Biochemist: What surface does this 63-residue minibinder cover on its target, the HicB family antitoxin from Clostridia?

Target: MKRVYPVIMEEGNDFVVVYFPDFDSGTQGENIPKAIEMARDAISMLGVTLEDEGRKIPEPSNYDEIKIKKGQIKTFIDVDFDDYRRKNETKTVKKNCTLPSWLCYEAEKANINFSAVLQEALKEKLNISKDKQLLKYVQKEEMLKAL

Starting binder: MSKLLIFKKGKKIEVIYQDEDGEIYVLDFEGIPDDEDYFPEGLTEENRKRAIKFAKDFIKMLS

Folding the sequences together gives this model.
């Protein structure tokens, strides 16, 4: 899925700061080209993180309605969420499984992410390092809280 | 390959910093951050100063 988000940029002494109104968040780069690159990466990461948790990716705001102050620049950042997933994930394989109907019903009613639970259980059964898993979880939880 | 994200909800500011080795640090502030705030173990002084300055510049941008 491809989208275009309006952003606000402001040059500081050492860095360019970027604000993404639709995500109420921001990033920085050492110059304008780098700041655009960082913004594309950040918005892409925020969007896929929200989607993986079953939340809607915010719709782009109307560019013309975004107001800026003197010294600020308003621009578009193009993002391709599917491309970001390919570049930043190891290959994900779809597996079919069968669940008792009552269990599937209760899990869906509770809004449980089946893929996340299965991955966690498999990693535990295989004794895969929990340190890397916990660190990634902390980052994700902090982003979701802030979003 | 350092990455920084910042979020602002009211007076709370959160910076997520990923260094070049891939280590992730979460810095939480209430208001304008300073050197007296607590910072995670292992964060270099240079990266701490960068995160503080980033937060200050972001707050100023939105004010």
């Amino acid at each position: 899925m491809k989208r275009v988000y309006p952003v606000i940029m402001e040059e500081g002494n050492d860095f360019v700061v970027v604000y993404f109104p639709d995500f109420d968040s921001g990033t920085q780069g050492e110059n304008i080209p780098k700041a655009i690159e960082m913004a594309r990466d950040a918005i892409s990461m925020l969007g896929v993180t929200l989607e993986d948790e079953g939340r809607k990716i915010p719709e782009p705001s109307n560019y013309d309605e975004i107001k800026i102050k003197k010294g600020q620049i308003k621009t578009f950042i193009d993002v391709d969420f599917d491309d970001y997933r390919r570049k930043n994930e190891t290959k994900t394989v779809k597996k079919n499984c069968t669940l008792p109907s009552w269990l599937c019903y209760e899990a869906e009613k509770a809004n449980i992410n089946f893929s996340a639970v299965l991955q966690e259980a498999l990693k535990e059964k295989l004794n895969i390092s929990k340190d890397k898993q916990l660190l990634k979880y902390v980052q994700k939880e902090e982003m979701l809280k802030a979003l | 390959m350092s990455k920084l994200l910042i979020f602002k909800k009211g007076k709370k500011i959160e910076v997520i910093y990923q260094d070049e080795d891939g280590e992730i640090y979460v810095l939480d502030f209430e208001g304008i951050p300073d050197d007296e705030d607590y910072f995670p173990e292992g964060l270099t002084e240079e990266n701490r100063k960068r995160a503080i300055k980033f937060a200050k510049d972001f707050i100023k941008m939105l004010s």

Structural biologist: The binder's first strand pairs with the edge of a target sheet at Gly26. Its helix lies over that sheet, around target Val17 and Tyr19, while its strands face helical residues including Leu46, Glu142 and Met143. All the structures and changes in binding here come from computation, not measurement.

Biochemist: Do F7I, E14K, E23N and V26H compromise recognition of the target?

Structural biologist: No, predicted recognition improves, and this design becomes the running best. Binder Glu14 sat near target Glu142, and lysine turns that repulsion into a salt bridge, a plausible source of the gain. Binder Ile7 keeps phenylalanine's contacts with target Met143, Ala146 and Leu147. Binder His26 meets Glu142 as valine did, and Asn23 makes no lasting contact.

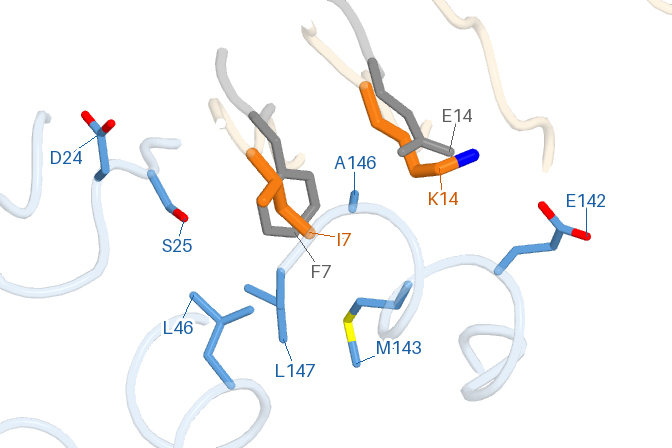
F7I and E14K near target Glu142, Met143 and Leu147, with old side chains gray, new ones orange and target residues blue. Only one of the repeated predictions is pictured each time, with dashes for its possible hydrogen bonds; a bond that most other predictions lack is treated as absent in the text.

Biochemist: What happens to binding with L4Y, I6M, E20R and K53P?

Structural biologist: It gets much weaker in the prediction. Binder positions 4 and 6 keep their backbone bonds to target Thr27 and Gly26, and positions 20 and 53 were marginal already. Contacts explain little, though proline may disrupt the binder's helix.

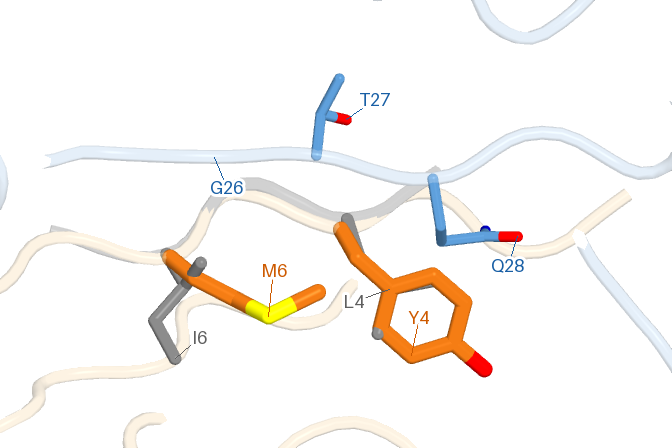
I6M and L4Y beside target Gly26, Thr27 and Gln28.

Biochemist: Relative to the running best, would K14Y, D21E, M61L and L62F be expected to raise or lower binding?

Structural biologist: Lower it sharply, the prediction says. Binder Met61 reached across target Ile8, Met9, Glu10, Val17 and Tyr19, whereas the shorter, branched leucine retains only Glu10 and Val17. Binder Tyr14 gives up the salt bridge, and Glu21 stays uninvolved. Binder Phe62 adds contact with target Ile8 and Val17, apparently without compensating.

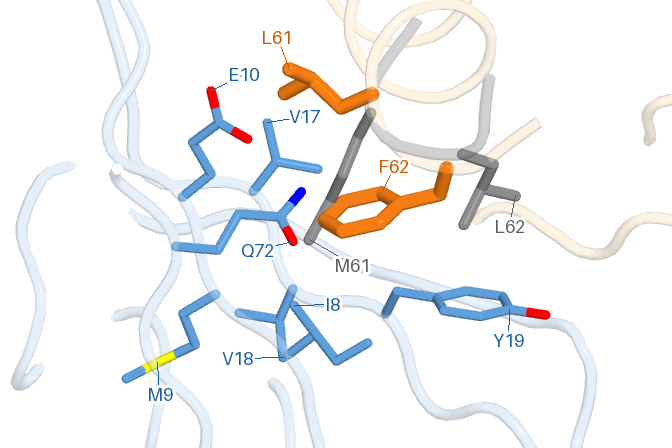
M61L and L62F against target Ile8, Val17 and Tyr19.

Biochemist: Suppose we introduce I7K, K8I, K14E and D21E. What happens?

Structural biologist: Predicted binding decreases, and the binder shifts. Its Lys7 leaves the hydrophobic patch at target Met143, Ala146 and Leu147, probably a poor home for a charge, and its Glu14 loses target Glu142. Binder Ile8 preserves the backbone pairing with target Asp24, and Glu21 gains a hydrogen bond to target Asn96.

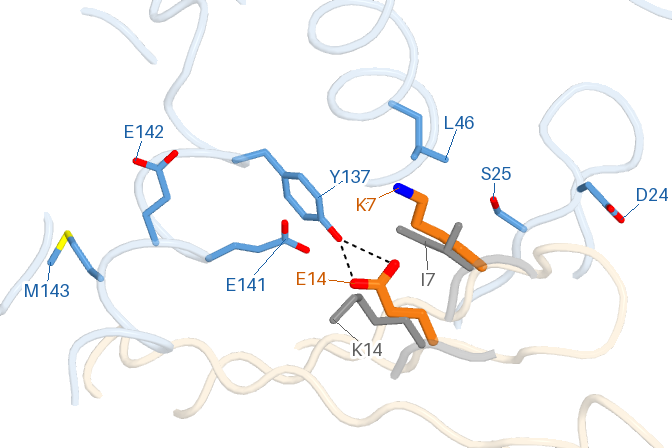
I7K and K14E with target Asp24, Glu142 and Met143.

Biochemist: With L4Q and H26I, would the binder be predicted to hold on more firmly?

Structural biologist: Yes, more firmly as modelled, making this the running best. Binder Gln4 keeps the backbone bond to target Thr27 but stops resting on Gln28, and binder Ile26 touches target Glu142 as histidine did. The contacts offer no clear reason for the gain.

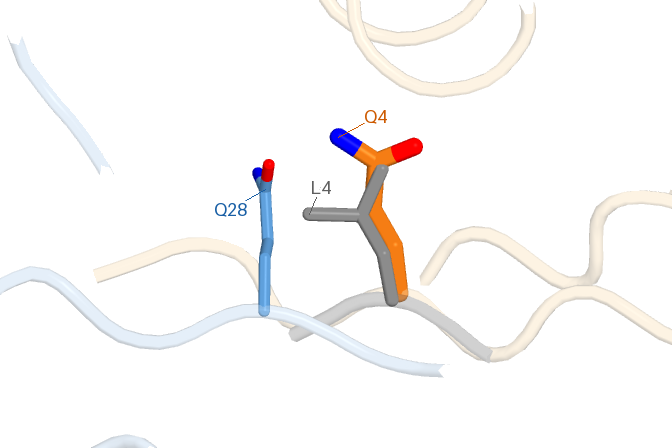
L4Q beside target Gln28.

Biochemist: Do Q4V, L5F, F54L and S63I make a better binder?

Structural biologist: No, a far worse one by prediction. Binder Phe5 spreads from target Leu46 onto Ala42, Met45 and Gln139, while binder Ile7 loses Leu46, Ala146 and Leu147, so the ring may crowd its neighbor out. Binder Leu54 trades target Thr27 for Phe15. Binder Val4 regains target Gln28, and position 63 keeps its backbone bond.

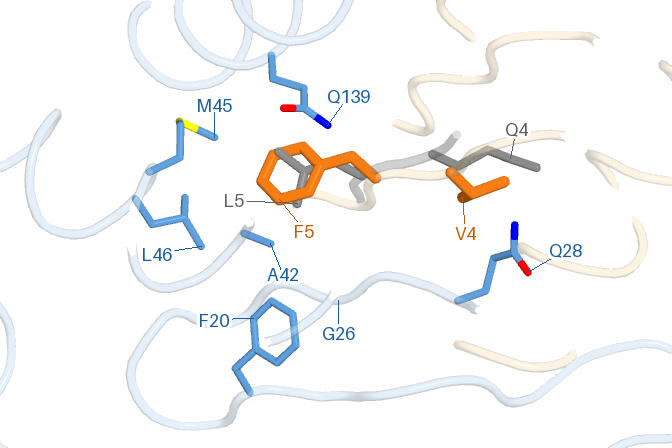
L5F and Q4V with target Gln28, Ala42, Met45 and Leu46.

Biochemist: Do I26H and T44S compromise recognition?

Structural biologist: No, predicted recognition is about the same, and the running best stands. Either side chain at binder position 26 touches target Glu142, and position 44 lies in a loop without lasting target contact.

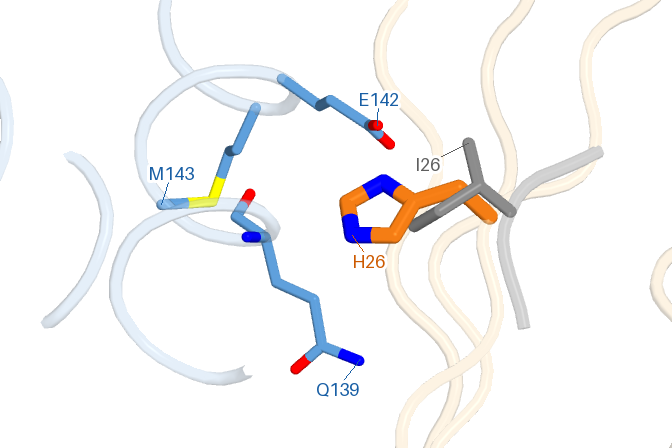
I26H near target Gln139, Glu142 and Met143.

Biochemist: What happens if we go with Q4L, I7K, K8R and I26V?

Structural biologist: Modelled binding gets much weaker. Binder Lys7 bonds to the backbone of target Phe23 but retains only Leu147 of the hydrophobic patch, and binder Lys14 loses its salt bridge. Those losses seem to outweigh binder Arg8's new salt bridge to target Asp24 and hydrogen bond to Tyr19. Binder Leu4 recovers target Gln28, and Val26 stays against Glu142.

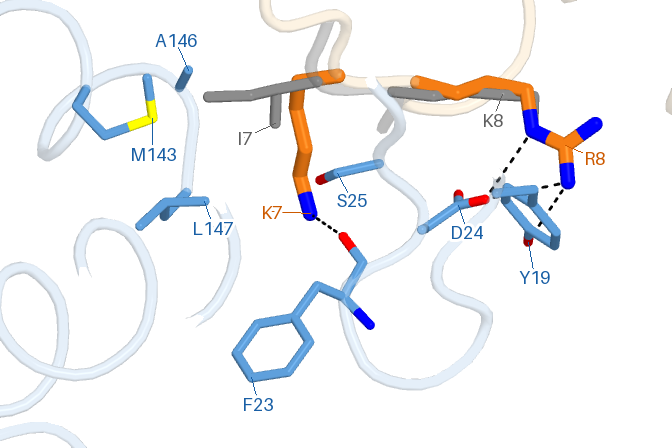
I7K and K8R with target Tyr19, Phe23, Asp24 and Leu147.

Biochemist: Would Q4E, I7D, I24T and D57I be expected to raise or lower binding?

Structural biologist: Lower it greatly, most likely, and the binder docks differently. Its Glu4 and Asp7 both disengage, and aspartate presumably suits the hydrophobic patch poorly. Binder Ile57 meets target Phe15 and Val17, and Thr24 grazes Met38, but the new placement makes individual effects hard to read.

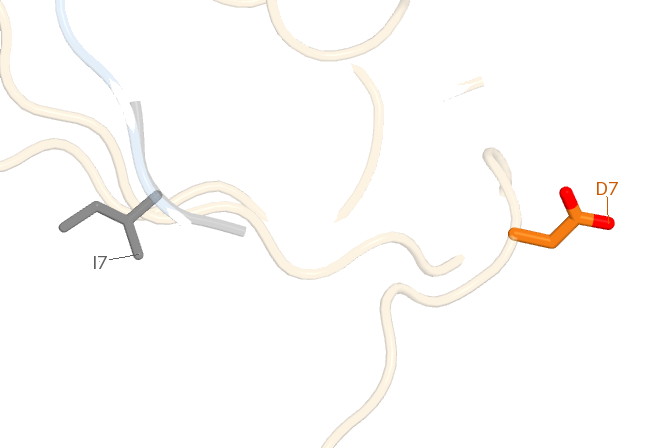
I7D with the old binder laid onto the new pose, and no target residue close enough to be drawn.

Biochemist: Say we introduce Q4L, Y17L, I26H and F39L. What happens to binding?

Structural biologist: Predicted binding increases, and this becomes the running best. Binder Leu4 rests on target Gln28 again, and His26 now lies against Gln139 instead of Glu142. Both restore earlier residues, so only Y17L and F39L separate this from the design that introduced E14K. Neither makes steady target contact, so they may act through the binder's own fold.

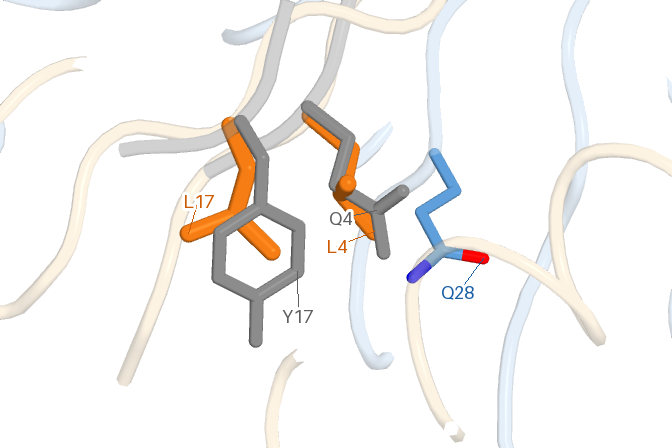
Q4L and Y17L, with target Gln28.

Biochemist: Would L4H and F58L give a firmer hold in the model?

Structural biologist: No, a far looser one is predicted. Binder His4 swaps packing on target Gln28 for a hydrogen bond to it. Binder Phe58 covered target Val17, Tyr19, Ser25 and Gly26, and leucine loses the last two. Glycine leaves a flat stretch of sheet that a ring probably covers better.

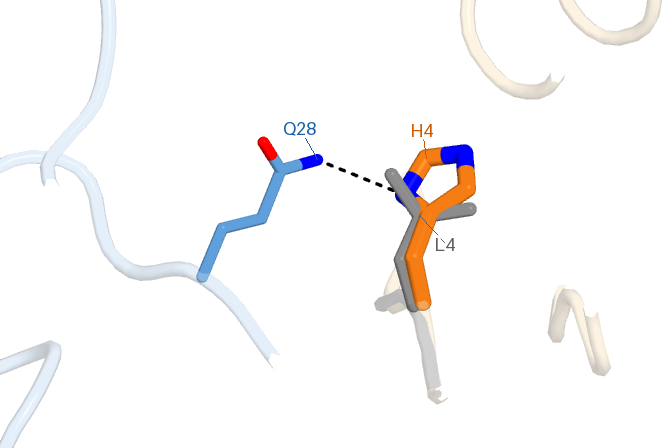
L4H beside target Gln28.

Biochemist: Do L4E, I7K, Q18E and M61L improve the binder?

Structural biologist: No, it is predicted to be worse, and it shifts. Binder Lys7 again leaves target Met143 and Ala146, and the adjacent Lys8 loses its pairing with target Asp24. Binder Leu61 gives up target Ile8 and Met9, and Glu18 leaves Leu135. Binder Glu4 adds a hydrogen bond to target Gln28, apparently too little to offset this.

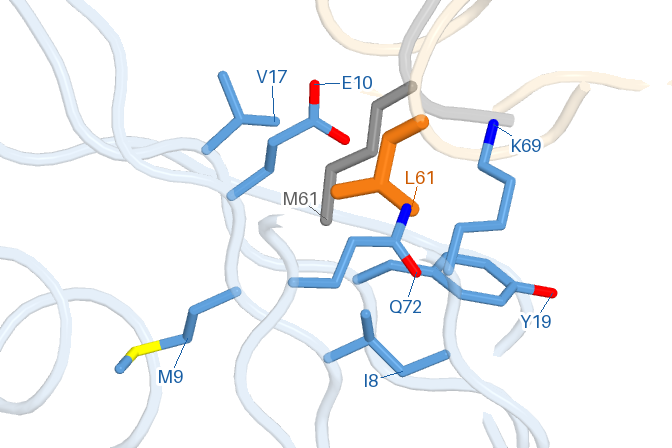
M61L with target Ile8, Met9, Val17 and Tyr19.

Biochemist: Is recognition compromised by K14Y and Q18L?

Structural biologist: Yes, according to the prediction. Binder Tyr14 still touches target Ala146 but has no charge to pair with Glu142. Binder Leu18 gives up glutamine's contact with target Leu135 and merely brushes nearby residues. Either loss could matter.

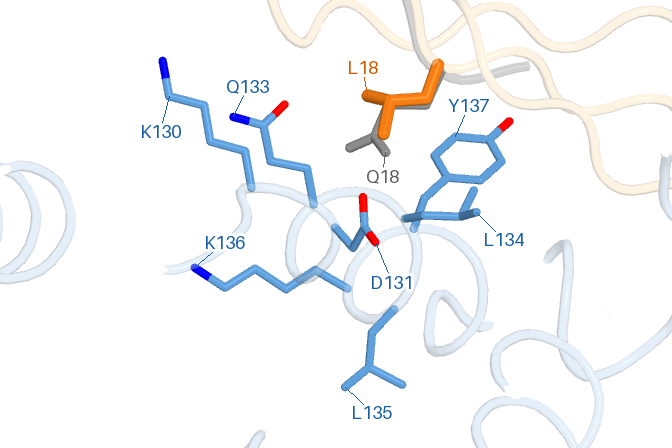
Q18L near target Lys130, Asp131, Leu134 and Leu135.

Biochemist: What happens to binding with F54Y and S63T?

Structural biologist: It weakens in the model. Binder Tyr54 keeps target Thr27 and Gln28, adding Val17 and hydrogen bonds to the backbone of Gly26 and Thr27. Binder Thr63 keeps its backbone bond to target Lys69. The contacts don't explain the drop, though burying a hydroxyl can cost more than its bonds repay.

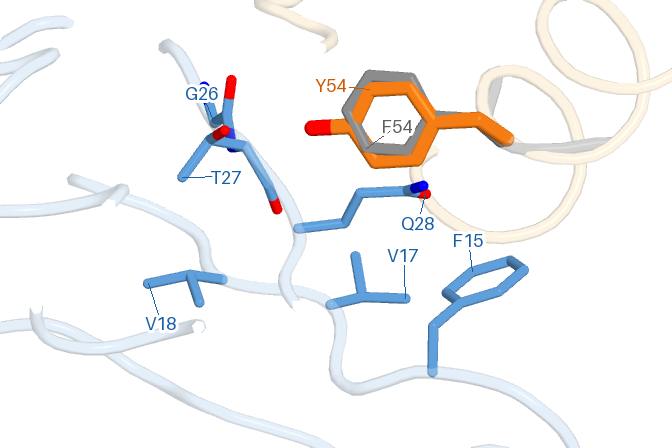
F54Y with target Val17, Gly26, Thr27 and Gln28.

Biochemist: Are L5H, E20L, F54M and D57T predicted to raise or lower binding?

Structural biologist: Lower it considerably, most likely. Binder His5 bonds to target Gln139 but abandons leucine's hydrophobic partners, Leu46 and Leu135. Binder Leu20 loses a backbone bond to target Lys130, and the salt bridge to target Glu142 disappears too. Binder Met54 and Thr57 both pick up target Val17, seemingly without making up for this.

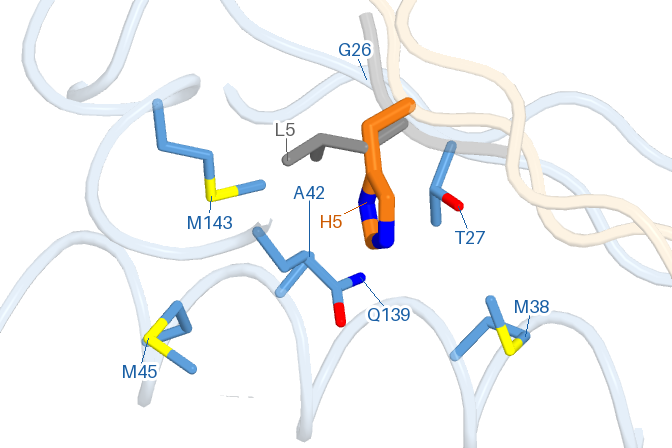
L5H among target Ala42, Gln139 and Met143.

Biochemist: And if we introduce I6V and F58L?

Structural biologist: Predicted binding decreases. Binder Val6 pairs with target Gly26 just as isoleucine did, but Leu58 holds only target Tyr19. The missing ring is the likelier cause, as in the other design with F58L.

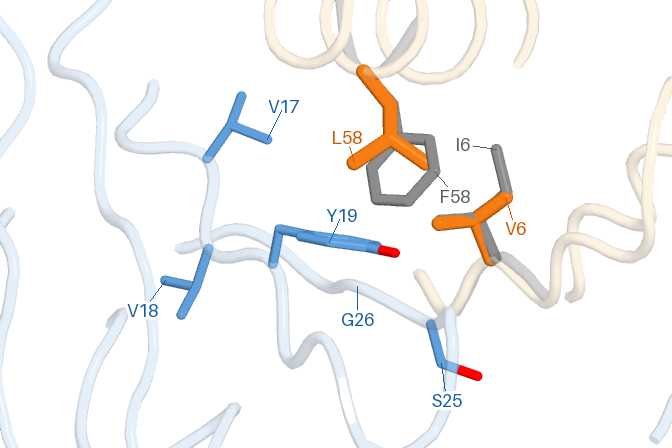
F58L and I6V with target Val17, Tyr19, Ser25 and Gly26.

Biochemist: Would the binder be expected to hold more firmly with I24V, H26Q, F54Y and L62I?

Structural biologist: No, much less firmly, by prediction. Binder Gln26 leaves target Gln139 and only skims Glu142, whose salt bridge with binder Lys14 is lost. Binder Tyr54 makes its extra hydrogen bonds again, Val24 meets target Tyr137, and Ile62 stays on Tyr19. The blame can't be pinned on one mutation.

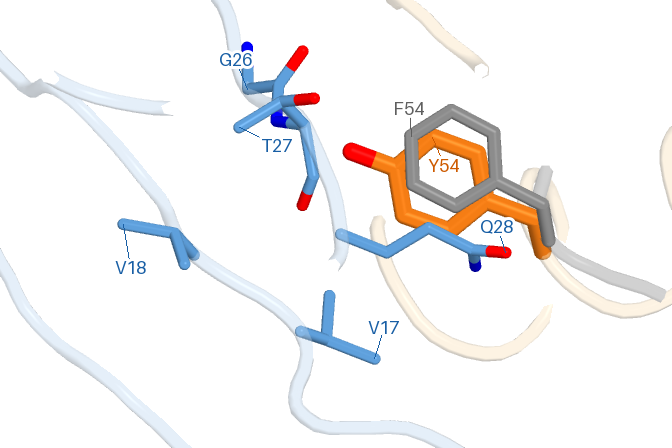
F54Y against target Val17, Gly26, Thr27 and Gln28.

Biochemist: Which design is best overall?

Structural biologist: The one carrying F7I, E14K, Y17L, E23N, V26H and F39L. It is predicted to bind far better than the start, with a confidently modelled interface.

Final binder: MSKLLIIKKGKKIKVILQDEDGNIYHLDFEGIPDDEDYLPEGLTEENRKRAIKFAKDFIKMLS

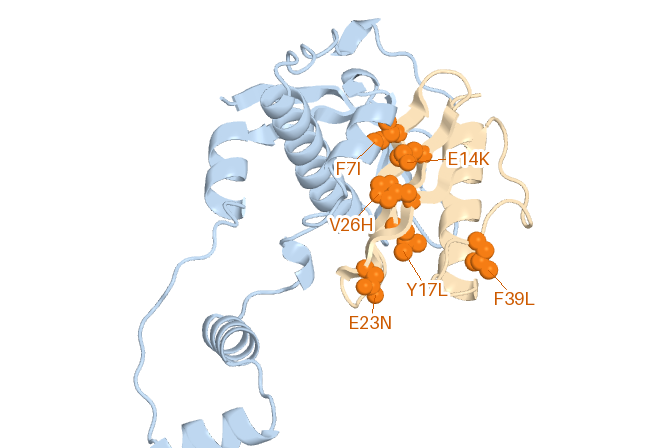
The final complex, with the target pale blue, the binder pale orange and side chains that differ from the start as orange spheres.

Biochemist: So what does this target want from a binder?

Structural biologist: The predictions favor a strand whose positions 4, 6 and 8 bond through their backbones to target Thr27, Gly26 and Asp24. Between them, they favor leucine at 5 for target Leu46 and Leu135, and a hydrophobic residue such as isoleucine at 7 for Met143, Ala146 and Leu147. Binder position 14 does best with lysine, opposite target Glu142. On the binder's helix, they favor Phe54, Phe58 and the long, flexible Met61 covering the target's sheet. Binder position 4 accommodates leucine or glutamine, and 26 histidine or isoleucine.

Since mutations came in groups, the cautions are inferences. The predictions argue against a charge at binder position 7, a ring at 5, losing the positive charge at 14, replacing Phe54, and leucine at 58 or 61. Added hydrogen bonds did not rescue designs that gave up hydrophobic packing.